# A 75-residue minibinder against a major capsid protein

The target is a major capsid protein, the kind that builds a virus's shell, listed under Gammaproteobacteria; the sequence may be one domain of it.

Target sequence: VNLGSGAGGANIDLTTATQEQLAAFFTTGAFGQTARNNKVDAYDVLWVSPEIWGNMNRPATVAIGGGTILSGGTVLQLITPFIPAREVRQTFALSGNEFLGYQR

Starting binder: DEEILKIAERILASLRKDGKIDKKNDIPHLNITRIDDDKFTVRVDVNGKGVLIAKVPGYTVTSDEAKPTATITKQ

The two are predicted to dock like this:
Amino acid sequence: VNLGSGAGGANIDLTTATQEQLAAFFTTGAFGQTARNNKVDAYDVLWVSPEIWGNMNRPATVAIGGGTILSGGTVLQLITPFIPAREVRQTFALSGNEFLGYQR
Amino acid sequence: DEEILKIAERILASLRKDGKIDKKNDIPHLNITRIDDDKFTVRVDVNGKGVLIAKVPGYTVTSDEAKPTATITKQ
Repeated sequence: VNLGSGAGGANIDLTTATQEQLAAFFTTGAFGQTARNNKVDAYDVLWVSPEIWGNMNRPATVAIGGGTILSGGTVLQLITPFIPAREVRQTFALSGNEFLGYQR
Repeated sequence: DEEILKIAERILASLRKDGKIDKKNDIPHLNITRIDDDKFTVRVDVNGKGVLIAKVPGYTVTSDEAKPTATITKQ
């Protein structure tokens, strides 16, 4: 079983990652895979650093024909339903690429 | 919630001191679950690989060397 190898892209700089990289990382990538490996259906809170929070809250885009347009929401709003966490919050207790999944 | 953030800060500080995370692109993923009023389980993955937690100031750490999961109890 390739559970450890499913963390490809675990070294992505989340503070500058693209919309697609953030979506992949927090849903099917390293974060989502860790949740599945720990048998967590959903964390209660995903805490992210202010730097990740800022990147997540930039305007989201959607592809149309040969170009892109703004979707009218943030990247976080677009991906939140698919993240295995009930809530995403920022905290100054974390910095850079740090994040925390917390389960009560 | 504030206690959980303090625990996370102390874990990260300990790992930085031990050299387990020290690059801008190191991505520590902390997983904390409360199991009692003063007891938590903690797992830390750095760049997709679990790391052992040896010390958390203010807490007693019980860990299994074969697993990247530790039990921490408030002193």

The starting design lays one helix and one strand on the target. On the helix, Ile4 packs on the target's Tyr102, Leu5 on Trp47 and Thr91, Glu9 on Ala93 and Leu12 on Glu98, while Arg16 forms a salt bridge with Glu98. The binder's strand, residues 28 to 34, runs along the target's strand from Glu98 to Gln103, with backbone hydrogen bonds to Phe99, Gly101 and Gln103. At the chain's start, Asp1 packs on Trp47 and pairs its charge with Arg89 and Arg104.

Every structure and every outcome here is computed; nothing has been measured. Each step edits the parent, the best design so far, and an edit is carried forward only if the result is predicted to beat that parent.

## I4T with D26E

Ile4, on the helix, packs on the target's Tyr102. Asp26, in the loop before the strand, only grazes Asn97. I4T and D26E, placed together in the parent, are predicted to shift binding unfavorably, and by a large margin. The parent stays. The model settles on no reliable pose, so there are no new contacts to read. Threonine offers Tyr102 less greasy surface than isoleucine, which may contribute, but the two edits are not separated.

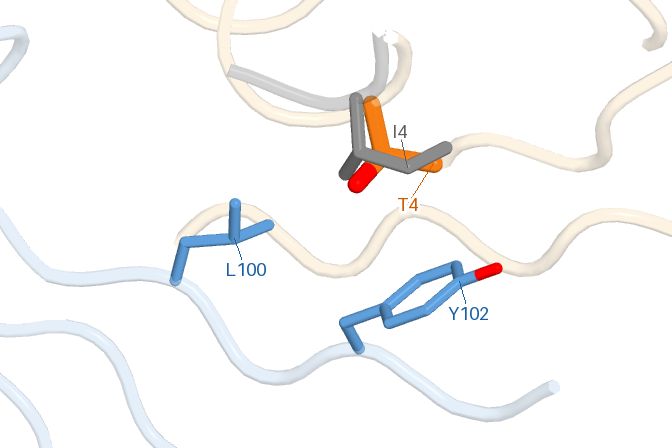
I4T, laid onto the earlier design's pose, near the target's Leu100 and Tyr102 (old side chain gray, new one orange, target residues blue). Here and below, any dashes link polar atoms that lie close in one sampled model; the description keeps to bonds found in a majority of the models.

## N25W

Asn25 sits in the same loop, with slight contact to the target's Asn11 and Asn97. The N25W variant, modelled in complex with the target, is seemingly no different as a binder, so the parent is kept. Trp25 finds no lasting contact. The likely reason is simple: a large aromatic ring adds little where it has nothing to rest on.

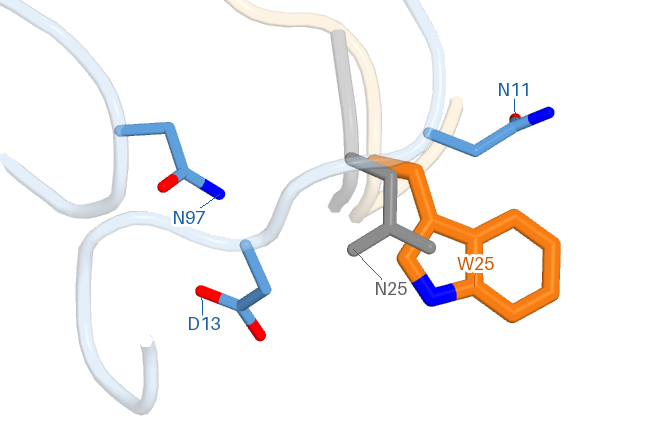
N25W, with the target's Asn11, Asp13 and Asn97.

## L5V

Leu5 faces the target from the helix, packing on Trp47 and Thr91. With L5V, the binder is predicted to bind the target about as tightly as before, and the parent does not change. Val5 still covers Trp47 and Thr91 and also meets Ala93, while Asn47 of the binder loses its packing on the target's Asn11. Probably a somewhat smaller greasy side chain is still enough here.

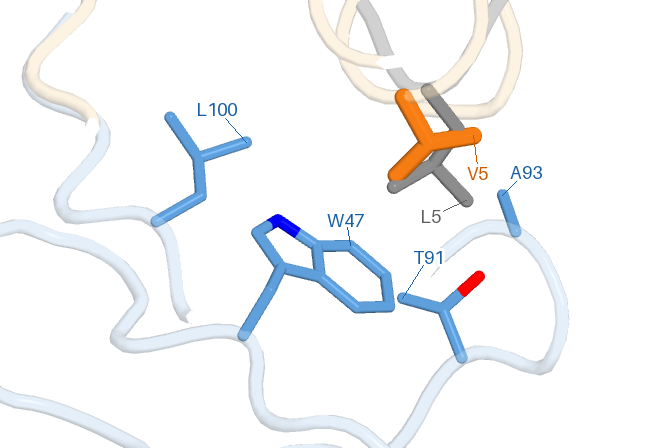
L5V, with the target's Trp47, Thr91, Ala93 and Leu100.

## L12F

Leu12, further along the helix, packs on the target's Glu98. If L12F is tested, it is expected to come out level with the parent, which therefore stays. Phe12 keeps Glu98 and adds Leu94, but the binder's Asn47 again lets go of Asn11. The extra greasy contact brings no predicted gain, and the contacts do not say why.

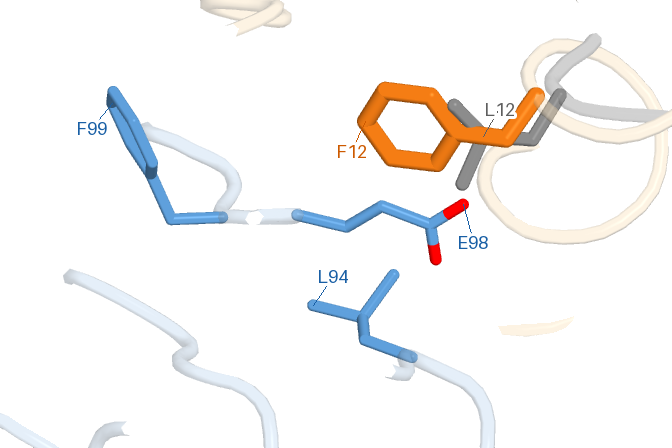
L12F, with the target's Leu94, Glu98 and Phe99.

## I32V with R43H

Ile32, in the middle of the binder's strand, packs on the target's Leu100 and Tyr102, and its backbone bonds with Gly101 and Gln103. Arg43, on the next strand, is only lightly in touch with Asn38. If you make I32V and R43H in this binder, predicted binding goes down, so neither is kept. No dependable pose comes back. Valine is smaller and may fill the space less well, but R43H could equally be involved.

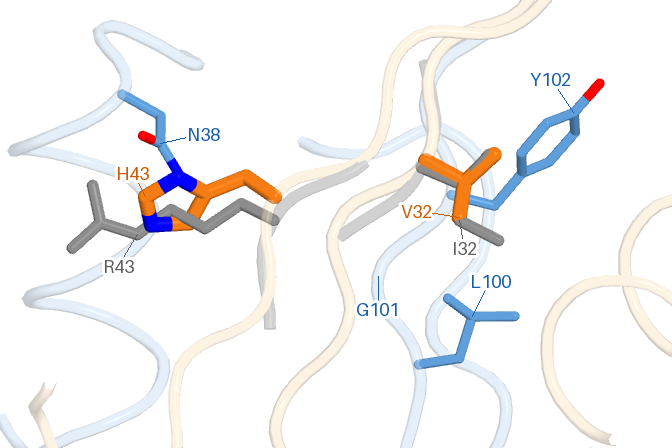
I32V and R43H, with the target's Asn38, Leu100, Gly101 and Tyr102.

## L5S

Leu5 returns, still packed on the target's Trp47 and Thr91. L5S, placed in the parent, is predicted to shift binding unfavorably, by a large margin, and is dropped. The model cannot place the complex with confidence. A likely reason is that serine is small and polar, and gives up the greasy surface that leucine offers Trp47.

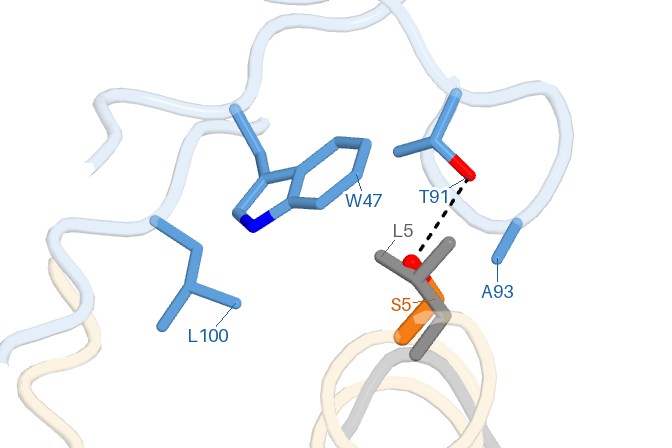
L5S, with the target's Trp47, Thr91, Ala93 and Leu100.

## N31Q

Asn31, on the binder's strand, packs on the target's Tyr43 and hydrogen-bonds to it. The N31Q variant, modelled in complex with the target, is seemingly a stronger binder, by a plain margin, and becomes the parent. Gln31 keeps Tyr43 and adds both packing and a hydrogen bond with Asn38. The likely reason is length: glutamine has the same amide on a longer chain, so it can reach a second polar partner.

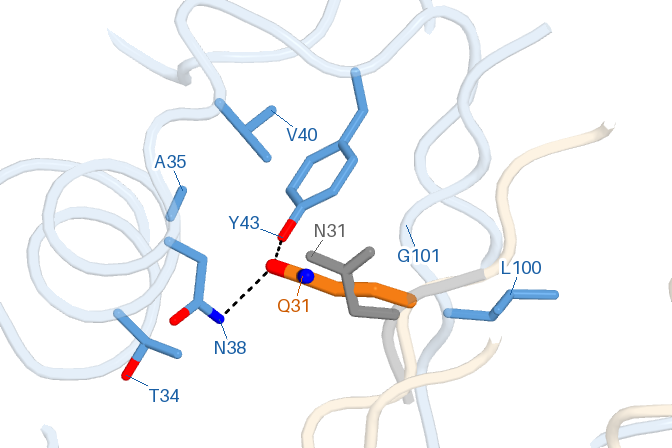
N31Q, among target residues including Thr34, Asn38 and Tyr43.

## L5S, with Gln31 in place

The same edit is now made in the new parent, where Leu5 again packs on the target's Trp47 and Thr91. With L5S, the binder is predicted to bind the target less tightly, a plain loss rather than a large one, and the parent stands. This time there is a pose to read: Ser5 hydrogen-bonds to Thr91, but the packing on Trp47 is gone. One hydrogen bond probably does not repay that lost greasy contact.

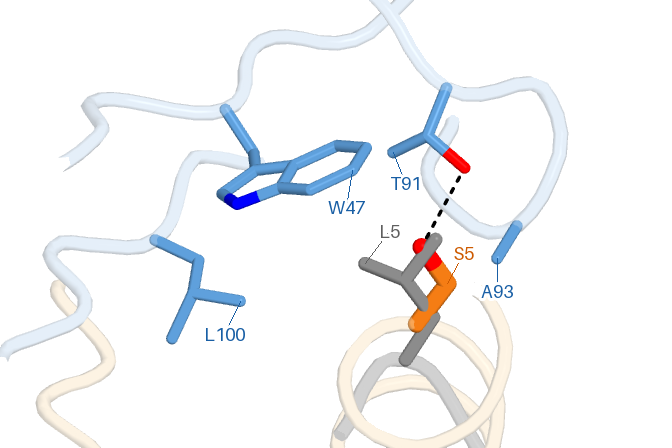
L5S in the Gln31 background, with the target's Trp47, Thr91, Ala93 and Leu100.

## K24Y with P28I

Lys24, in the loop, has no steady contact with the target. Pro28, at the start of the binder's strand, lightly touches Asn97, Glu98 and Phe99. If K24Y and P28I are tested together, the pair is expected to come out ahead of the parent, and both are carried forward. Tyr24 still finds no steady contact, while Ile28 packs on Glu98 and forms backbone hydrogen bonds with Asn97 and Phe99. Proline lacks the backbone N–H that isoleucine has, which may explain the better strand pairing, though the edits were not tried apart.

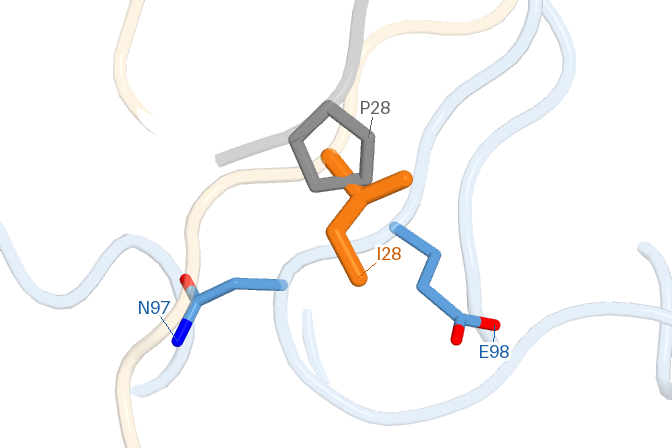
P28I, with the target's Asn97 and Glu98.

## D1Y

Asp1, at the start of the chain, packs on the target's Trp47. If you make D1Y in this binder, predicted binding goes down, and the edit is left out. Tyr1 actually touches more of the target: Val45, Trp47, Arg89 and Tyr102. The contact list therefore does not explain the loss. One possibility is that aspartate's negative charge suits the nearby arginines, and tyrosine has none to offer.

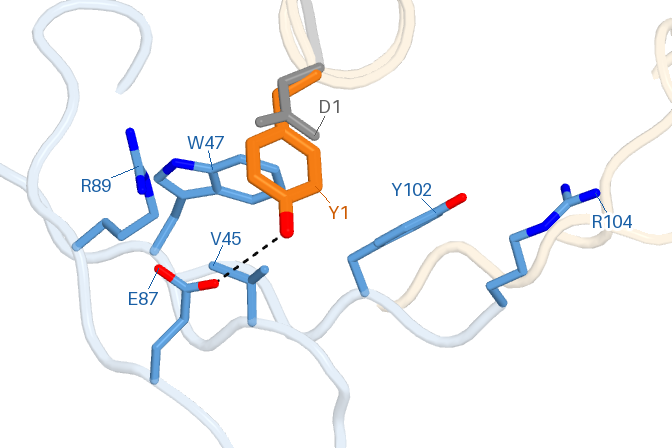
D1Y, among target residues including Val45, Trp47, Arg89 and Tyr102.

## D1I with A8G

Asp1 is edited again, from the same packing on the target's Trp47, along with Ala8, a helix residue that just brushes Leu100. D1I and A8G, placed in the parent, are predicted to shift binding unfavorably, so the parent holds. Ile1 still packs on Trp47, Gly8 still brushes Leu100, and the binder's Arg34 gains contact with Tyr102. Isoleucine also removes the negative charge, but glycine tends to loosen helices, so the cause stays open.

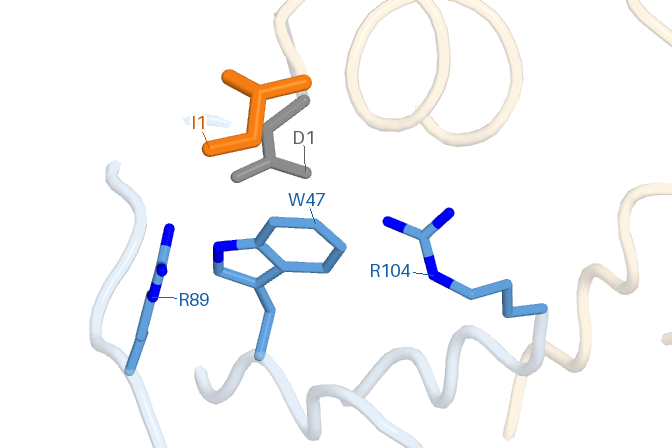
D1I, with the target's Trp47, Arg89 and Arg104.

## H29N

His29, on the binder's strand, packs on the target's Phe31, Thr34 and Phe99. The H29N variant, modelled in complex with the target, is seemingly a stronger binder, by a plain margin, and becomes the parent. Asn29 hydrogen-bonds to Thr34 and keeps Phe99, giving up Phe31. Around it, Gln31 leaves Tyr43 and packs on Thr34, Tyr24 reaches Gly96, and Arg34 hydrogen-bonds to Tyr102. A small polar side chain probably suits Thr34's hydroxyl.

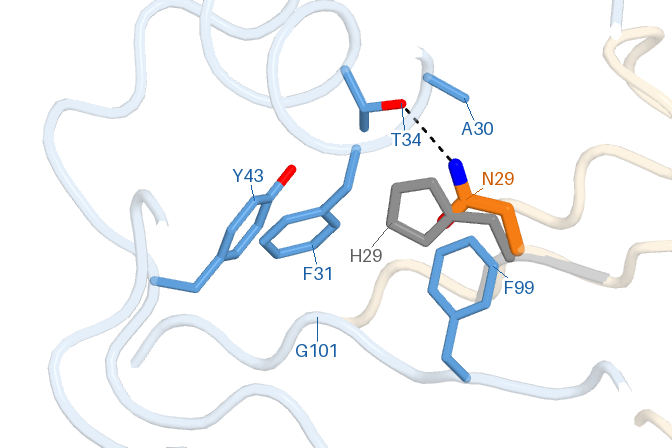
H29N, among target residues including Phe31, Thr34 and Phe99.

## L5W with N47V

Leu5 still packs on the target's Trp47 and Thr91; Asn47, in a binder loop, barely meets Ala10. With L5W and N47V, the binder is predicted to bind the target much less tightly, and both are discarded. There is no trustworthy pose. Tryptophan may simply be too bulky for leucine's place, but N47V came with it, so that is only a guess.

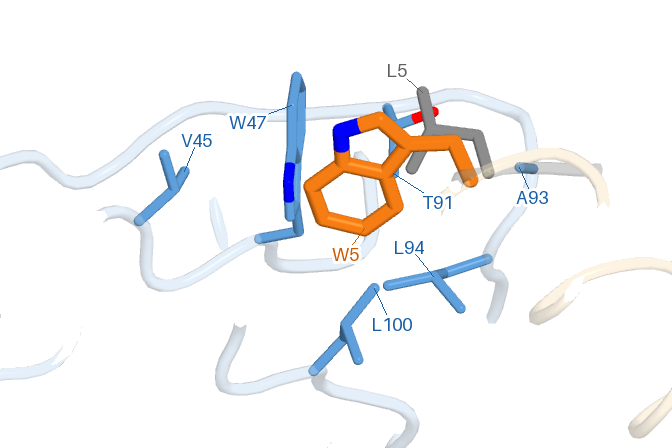
L5W, laid onto the earlier design's pose, among target residues including Trp47, Thr91 and Ala93.

## L30I

Leu30, on the binder's strand, packs on the target's Leu100, with backbone hydrogen bonds to Phe99 and Gly101. If L30I is tested, it is expected to come out level with the parent, which remains. Ile30 repeats all of those contacts, though Asp1 loses Trp47 and Arg89, and Tyr24 loses Gly96. The two side chains are alike in size and greasiness, which probably accounts for the tie.

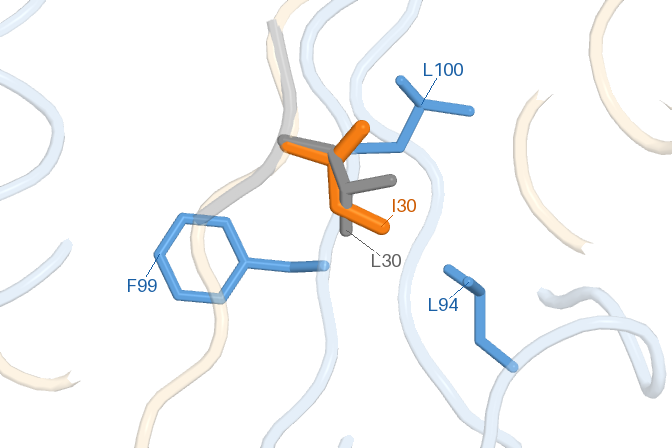
L30I, with the target's Leu94, Phe99 and Leu100.

## I28Y

Ile28 packs on the target's Glu98 and bonds through its backbone with Asn97 and Phe99. If you make I28Y in this binder, predicted binding goes down sharply, and Ile28 stays. Tyr28 keeps Glu98 and Phe99 but loses the backbone bond with Asn97. New contacts elsewhere, from Lys23 to Ser95 and from Gln31 to Tyr43, do not make up for it. The larger ring may disturb the strand's edge, although the contacts alone hardly account for so large a drop.

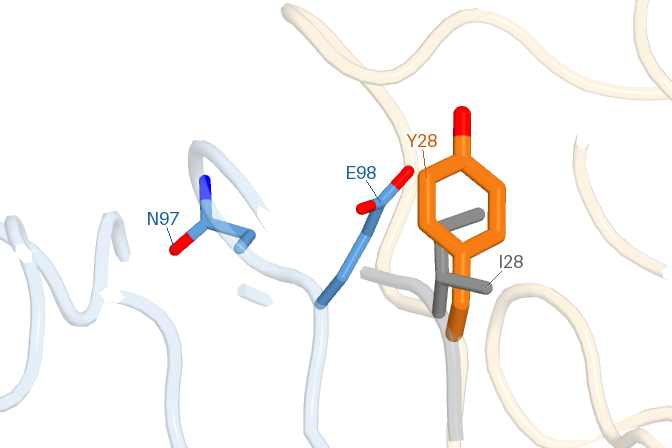
I28Y, with the target's Asn97 and Glu98.

## I4H

Ile4 packs on the target's Tyr102, as it did at the start. I4H, placed in the parent, is predicted to shift binding favorably, by a plain margin, and is carried forward. His4 keeps Tyr102 and adds Trp47, through both packing and a hydrogen bond, while Asp1 loses Trp47 and Arg89 and Tyr24 loses Gly96. Histidine is both aromatic and polar, so it probably suits a spot between two aromatic residues.

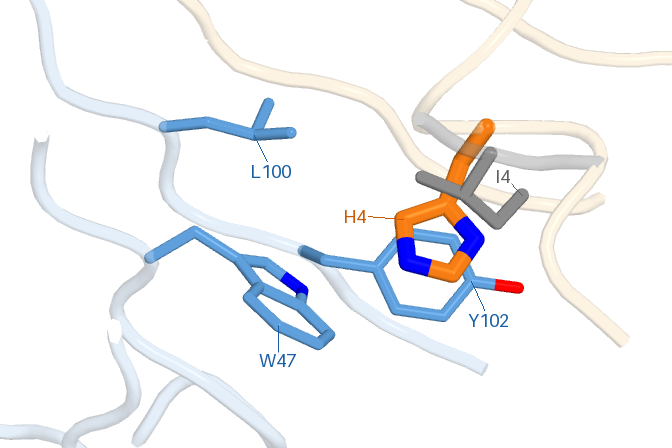
I4H, with the target's Trp47, Leu100 and Tyr102.

## The overall best design

The best design is the last parent, carrying I4H, K24Y, P28I, H29N and N31Q. It is predicted to bind far better than the starting design, and its modelled interface is a confident one.

Final binder: DEEHLKIAERILASLRKDGKIDKYNDIINLQITRIDDDKFTVRVDVNGKGVLIAKVPGYTVTSDEAKPTATITKQ

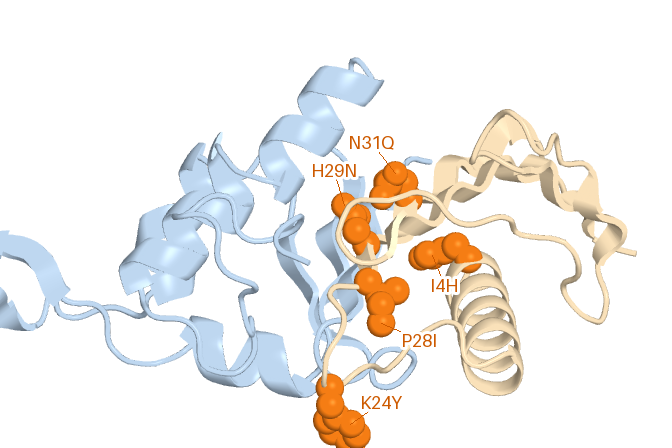
The whole final complex, target pale blue and binder pale orange, with the side chains that differ from the start shown as orange spheres.

## What this target wants from a binder

The predictions favor a strand laid along the target's Glu98 to Gln103, with its backbone bonds intact. Position 28 belongs to that pairing: isoleucine is favored, though it arrived with K24Y, and tyrosine is best avoided. Position 30 accepts leucine or isoleucine against Leu100. Isoleucine at 32 is the safer choice, since valine was tried only alongside R43H.

Beside the strand, the target's Thr34, Asn38 and Tyr43 favor polar side chains: asparagine at 29 and glutamine at 31.

On the helix, position 5 needs a mid-sized greasy side chain over Trp47 and Thr91. Leucine and valine come out level, serine loses in both parents, and tryptophan fails in company with N47V. Position 4 favors histidine between Trp47 and Tyr102; threonine looks poor there, though only as part of a pair. At 12, phenylalanine gains nothing over leucine.

At position 1, keeping aspartate is favored over tyrosine and, less certainly, isoleucine, even though its contacts are lost in the final model. Finally, added bulk or added contact is no promise of a gain: Trp25 finds nothing to hold, and Tyr1 touches more yet is predicted to bind less well.